Interviewer: The target is the bacterial thiamine biosynthesis protein ThiS: MNVWVNGEARTLPEGSTLSSLLALLNLGSGPGVAVEVNAEVVRRARHPEHRLQDGDRVEIVTFVGGG

The starting minibinder is: DLPNLSFDEAVEVMRPVFAALLGKSESKFKVNNMKPESALGKLFDETAAIFALLKVTSPEDLKKVKDPDDQRTVRLFLDLIQ

Predicted complex (target, then binder):
Amino acid sequence: MNVWVNGEARTLPEGSTLSSLLALLNLGSGPGVAVEVNAEVVRRARHPEHRLQDGDRVEIVTFVGGG
Amino acid sequence: DLPNLSFDEAVEVMRPVFAALLGKSESKFKVNNMKPESALGKLFDETAAIFALLKVTSPEDLKKVKDPDDQRTVRLFLDLIQ
Repeated sequence: MNVWVNGEARTLPEGSTLSSLLALLNLGSGPGVAVEVNAEVVRRARHPEHRLQDGDRVEIVTFVGGG
Repeated sequence: DLPNLSFDEAVEVMRPVFAALLGKSESKFKVNNMKPESALGKLFDETAAIFALLKVTSPEDLKKVKDPDDQRTVRLFLDLIQ
């Protein structure tokens, strides 16, 4: 299936979840990662069970810091 | 009467609180891929404006947020990033 991630097309296996997408991107569902699907925020606790559908628009926002 | 903040001003206001909450250094705090008109972007801007008005600079200062609508805004945003 095909989804949009931050405005770029990406092909994912059928049955992919937000958690599996974040893992592919090396982001995880840890602190500092916020996700919207189709302009609606998806809480972190729901990432493992949120199944993506073909044509979904995913926006991933990260808050980072460093030394 | 929330102040109008530029994105850069909002980042500077949020920096010390995010660093403390996320366990990260304040230096080089960045927000990536946030669209200002998105639901998350609006929550970020509103939260930053509340913190600027009340001079919130640490997680302990969150107790300064007394208005129920402001409390809801701040809680919603923090729940999304933690």

Where do they meet?

Designer: A binder loop runs along ThiS's tail, from T62 to G66, while hydrophobic side chains gather around target F63. Other contacts reach target A34, E36 and V41. All structures and binding outcomes here are computed, with no experiment behind them.

Interviewer: The first round tries L40H and L80K. Binder L40 touches target A34, E36, V61 and F63; L80 touches target V41. True or false: the pair weakens binding.

Designer: True, predicted binding is far weaker. No reliable pose emerges, perhaps because these polar side chains suit the largely hydrophobic patch poorly.

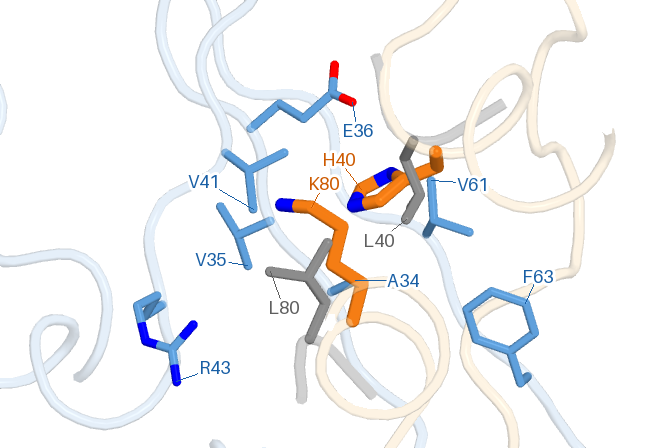
L40H and L80K overlaid on the earlier pose near target A34, V41 and V61, with old side chains gray, new ones orange and target residues blue. The close-ups each come from a single predicted structure, whose polar contacts are dashed; the text counts only contacts that most of the models share.

Interviewer: Binder L22 touches target P31 and G32; N33 touches target N6 and hydrogen-bonds to I60's backbone. Sort L22Q with N33I: stronger, weaker or unchanged?

Designer: Much weaker in the prediction, with no dependable placement. Isoleucine cannot make a side-chain hydrogen bond, and glutamine is less hydrophobic; either could matter.

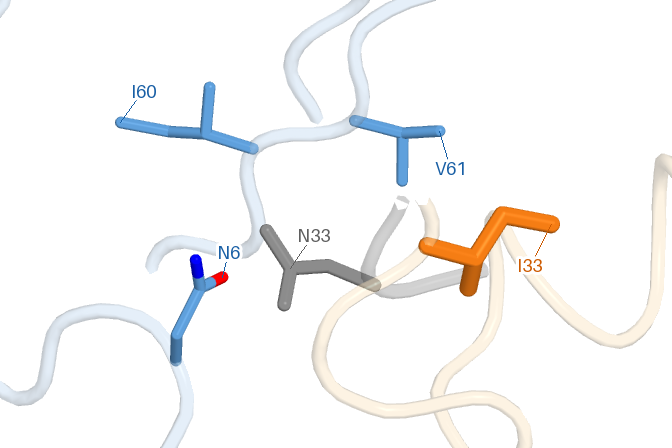
N33I beside target N6, I60 and V61.

Interviewer: Binder S25 grazes target G65, and F29 rests on target F63. Would S25N with F29N keep, gain or lose binding?

Designer: It is expected to lose heavily. The pose becomes uncertain, plausibly through lost aromatic packing.

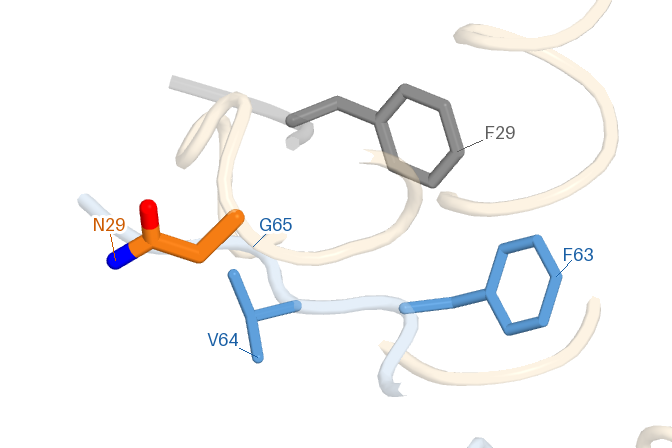
F29N overlaid on the earlier pose near target F63, V64 and G65.

Interviewer: Returning to the leucine on target P31 and G32 and the serine near G65, is L22M with S25R predicted to bind more strongly?

Designer: No, it appears comparable, so the start remains the parent sequence. Methionine keeps target P31 and arginine only brushes the tail, which probably adds little.

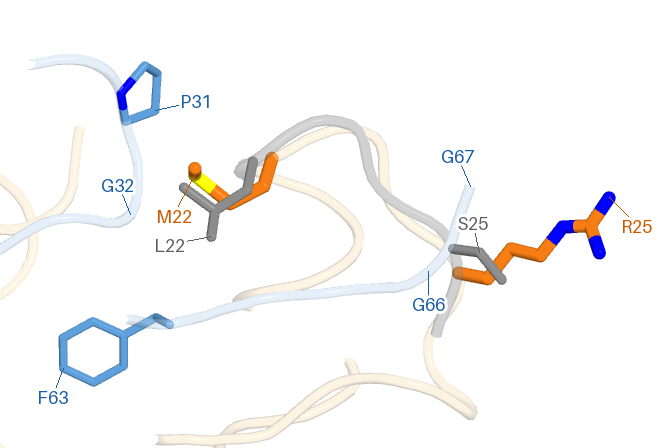
L22M and S25R near target P31, G32 and G66.

Interviewer: L40I and L80T revisit the leucines on the target's A34, V61 and V41 patch. True or false: binding weakens.

Designer: False, modelled binding is far stronger, and this becomes the parent sequence. I40 packs against target A34, V35, E36 and V61, keeping its backbone bond to E36. T80 meets target A34, while binder L76 reaches target V41 and R43. The beta-branched shapes may fit better, though neither substitution earns separate credit.

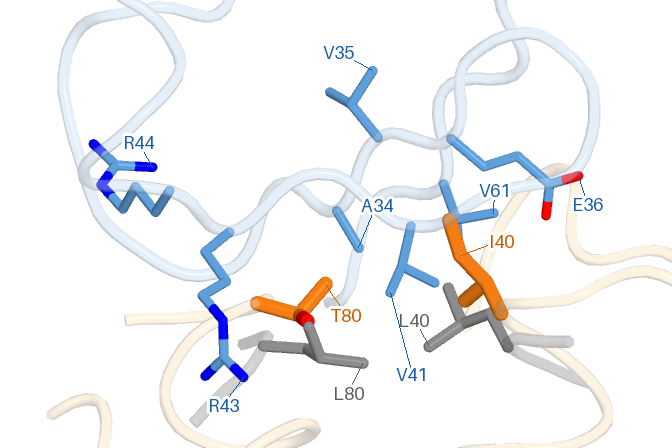
L40I and L80T among target A34, V35, E36, V41 and V61.

Interviewer: Binder S38 skims target E36; D79 forms a salt bridge with target R43 and a backbone bond with R44. Is S38K with D79W stronger, weaker or unchanged?

Designer: Far weaker, as computed, without a trustworthy pose. Trading a negative charge for bulk beside arginine may contribute.

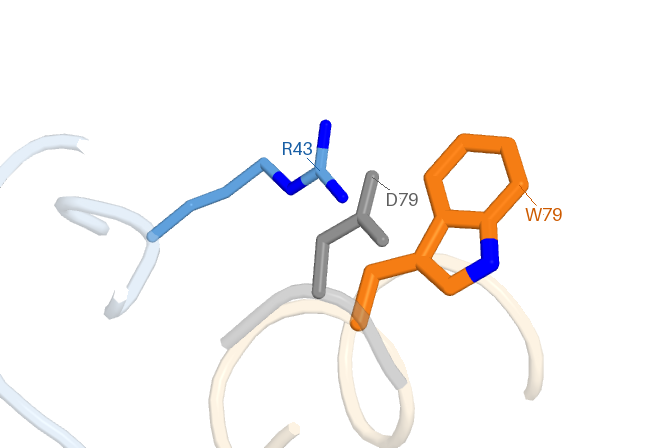
D79W beside target R43.

Interviewer: Binder V31 touches target F63, and L76 touches target V41 and R43. Should V31W with L76Y keep, gain or lose binding?

Designer: A large loss is predicted, and placement is unreliable. The larger rings might crowd the interface.

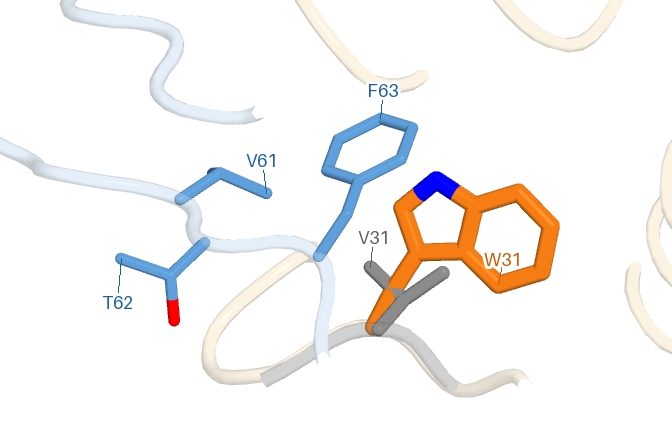
V31W near target V61, T62 and F63.

Interviewer: L22T changes the leucine on target P31, and L76Y again changes the one on V41 and R43. Is binding predicted to strengthen?

Designer: No, it appears weaker. Both residues keep those partners, so contacts don't explain the decline. Tyrosine permits a pose here, suggesting V31W contributed to the previous round's loss.

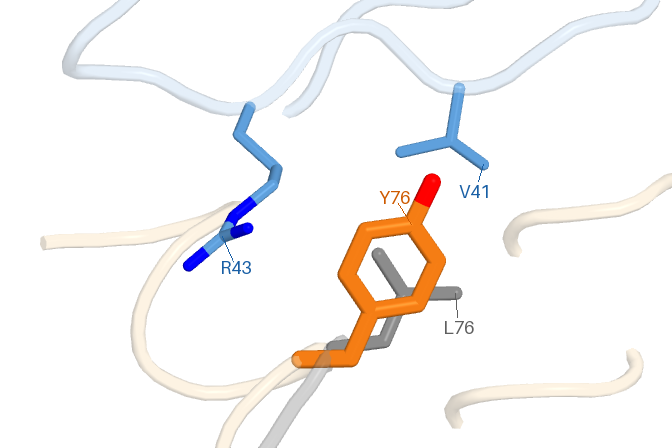
L76Y beside target V41 and R43.

Interviewer: Binder I40 lies against target A34 through E36 and V61; D45 has no steady partner. True or false: I40T with D45F weakens binding.

Designer: True, according to the prediction. T40 adds a hydrogen bond to target E36 but loses A34 and V35, suggesting that packing matters more here. D45F could also contribute.

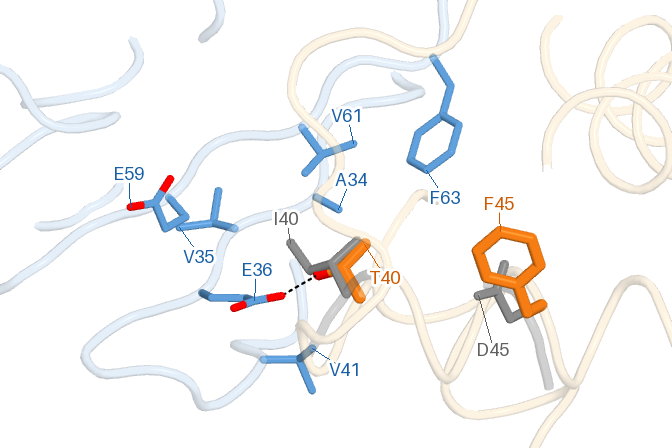
I40T and D45F with target A34, V35, E36 and V61.

Interviewer: I40R replaces that same isoleucine, and L76Q the leucine on target V41 and R43. Which bin: stronger, weaker or unchanged?

Designer: Much weaker in the model, with no convincing pose. Arginine is probably too long and charged for that patch, and glutamine may sacrifice packing.

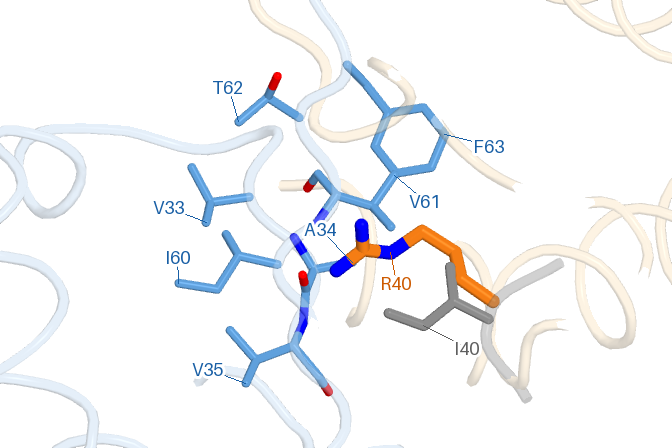
I40R overlaid on the earlier pose near target A34, V35 and V61.

Interviewer: Binder K24 and K28 touch target G65 and G66, respectively. Would K24I with K28E keep, gain or lose binding?

Designer: It is expected to gain, and both substitutions join the parent sequence. I24 grazes target V64. Binder E28 and K30 gain backbone bonds to target G65 and F63, while S25 loses its bond to target G66. The loop may pair better with the tail.

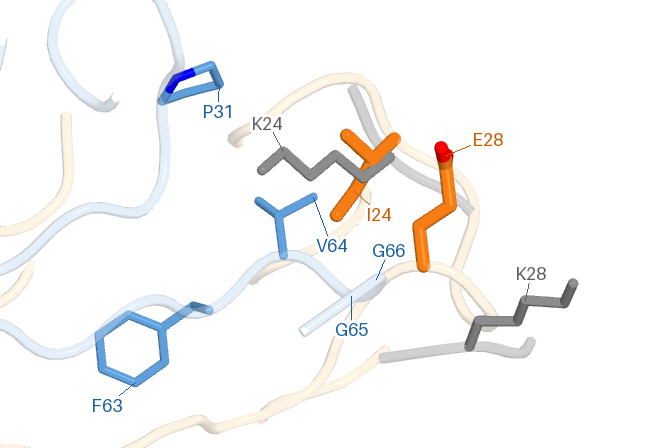
K24I and K28E along target V64, G65 and G66.

Interviewer: Binder F29 and I81 both touch target F63, and I81's backbone bonds to target G32. Is F29Y with I81N predicted to bind more strongly?

Designer: Yes, it appears stronger, and both carry forward. N81 keeps those contacts and adds packing against target G32, while Y29 only skims F63. A closer fit at the glycine may help, although binder D79 loses its salt bridge.

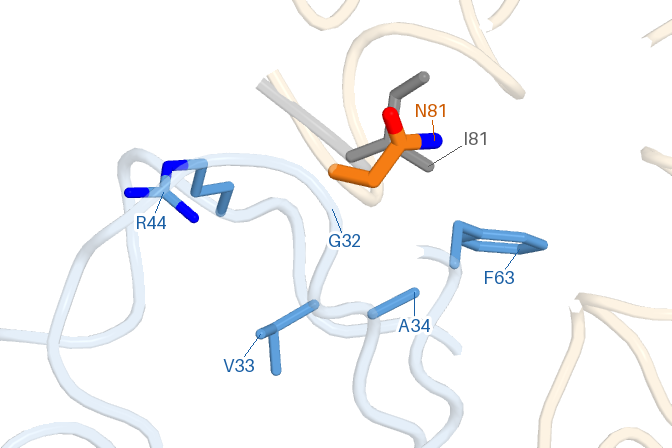
I81N near target G32 and F63.

Interviewer: Binder L22 rests on target P31, and F44 on target F63. True or false: L22E with F44L weakens binding.

Designer: True, predicted binding falls sharply. E22 still touches the proline, but L44 hardly reaches the phenylalanine. Lost ring packing or charge beside a nonpolar surface could be responsible.

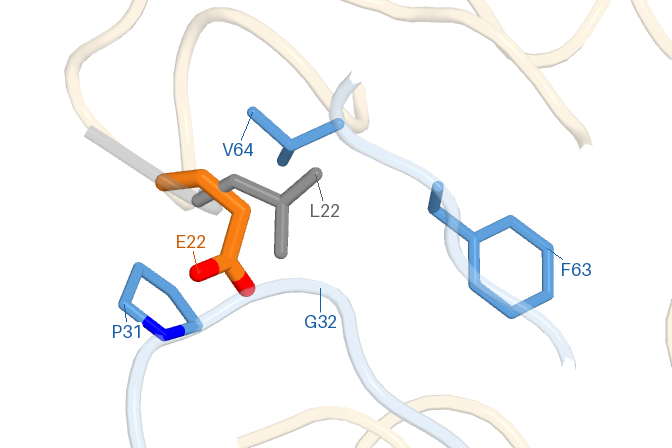
L22E near target P31, G32 and F63.

Interviewer: Binder D61 has no steady target contact, while N81 meets target G32 and F63. Sort D61E with N81I: stronger, weaker or unchanged?

Designer: Weaker, as modelled. I81 keeps the backbone bond to target G32 but loses the packing there, and binder F77 leaves target F63. That may explain it, though D61E isn't excluded.

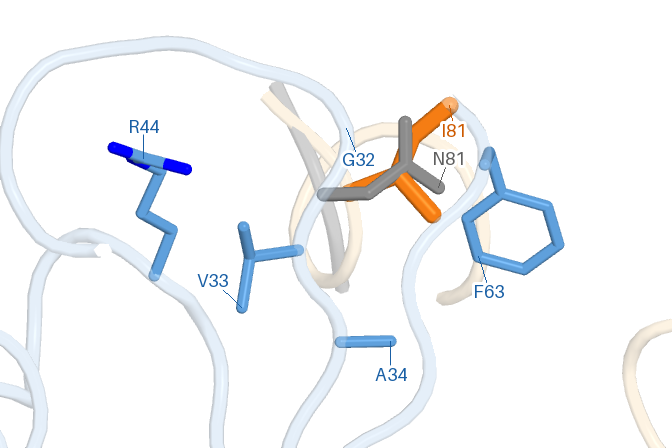
N81I beside target G32 and F63.

Interviewer: Binder N33 hydrogen-bonds to target N6 and I60; I40 covers target A34 through E36 and V61. Should N33S with I40Y keep, gain or lose binding?

Designer: The expected loss is large, leaving no credible pose. Tyrosine may overfill the patch, and serine may fall short of asparagine's partners.

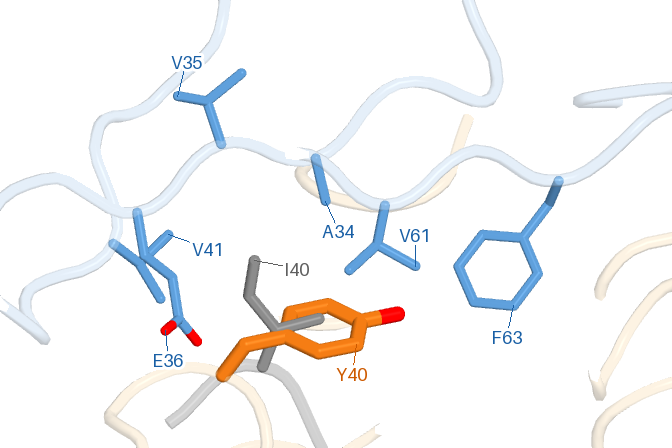
I40Y among target A34, E36 and V61.

Interviewer: Binder N32 hydrogen-bonds to target T62 and G65, and F77 touches target F63. Is N32H with F77L predicted to bind more strongly?

Designer: No, it appears far weaker. H32 keeps the bonds to target T62 but not G65, and L77 has no steady contact. Either loss could matter.

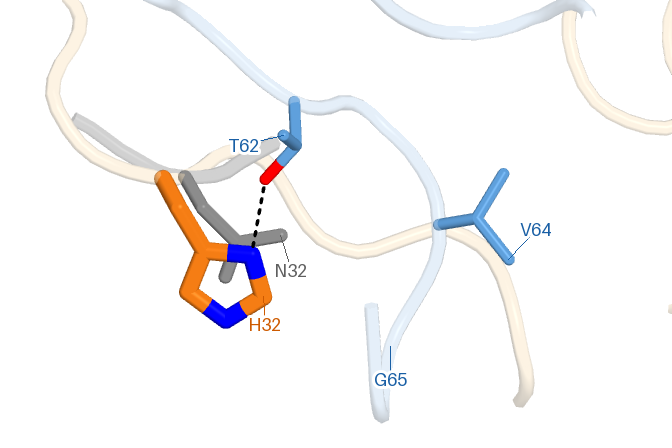
N32H near target T62, V64 and G65.

Interviewer: Binder F18 touches target F63, and N81 meets target G32 and F63. True or false: F18G with N81I weakens binding.

Designer: False; predicted binding barely shifts, and the parent sequence stays. G18 loses contact and I81 loses packing against target G32. Binder L22 and Y29 reach target G32 and F63, respectively, perhaps compensating, so N81's value seems to depend on context.

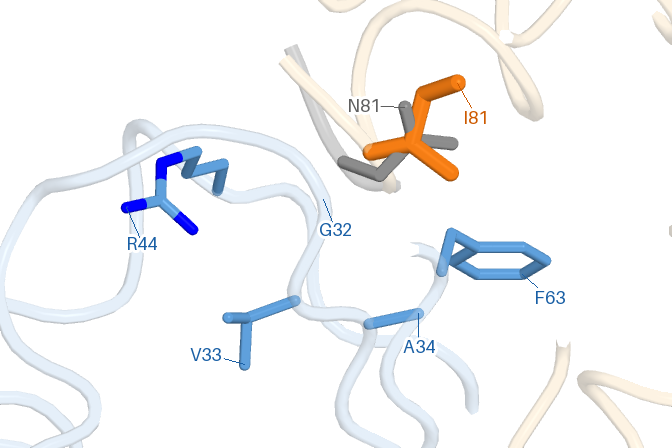
N81I with target G32, A34 and F63.

Interviewer: Which design ranks best overall?

Designer: The one carrying K24I, K28E, F29Y, L40I, L80T and I81N, with a confident modelled interface and far better predicted binding than the start: DLPNLSFDEAVEVMRPVFAALLGISESEYKVNNMKPESAIGKLFDETAAIFALLKVTSPEDLKKVKDPDDQRTVRLFLDTNQ

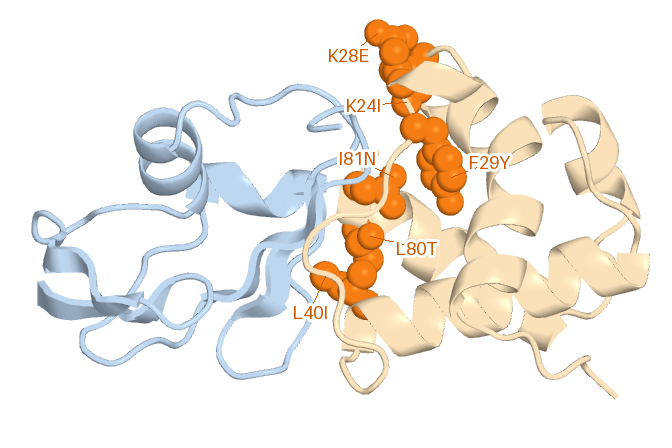
The final complex, with ThiS pale blue, the binder pale orange and side chains differing from the start as orange spheres.

Interviewer: What does this target want from a binder?

Designer: The predictions favor a compact, branched hydrophobic residue at binder position 40, against target A34, V35 and V61, alongside threonine at 80. Around target F63, they favor aromatic F44 and F77 and a small V31, while F18 appears dispensable in at least one setting.

They also favor a loop whose backbone pairs with the target's tail through binder positions 28, 30 and 32, with a ring at 29 and hydrogen-bonding asparagines at 32 and 33. Binder D79 and N81 add backbone bonds to target R44 and G32.

They disfavor bulky or polar residues at 40, smaller side chains at 44 and 77, tryptophan at 31 or 79, and polar replacements for leucines 22 and 76. Every substitution comes paired with another, so each single-position preference remains an inference.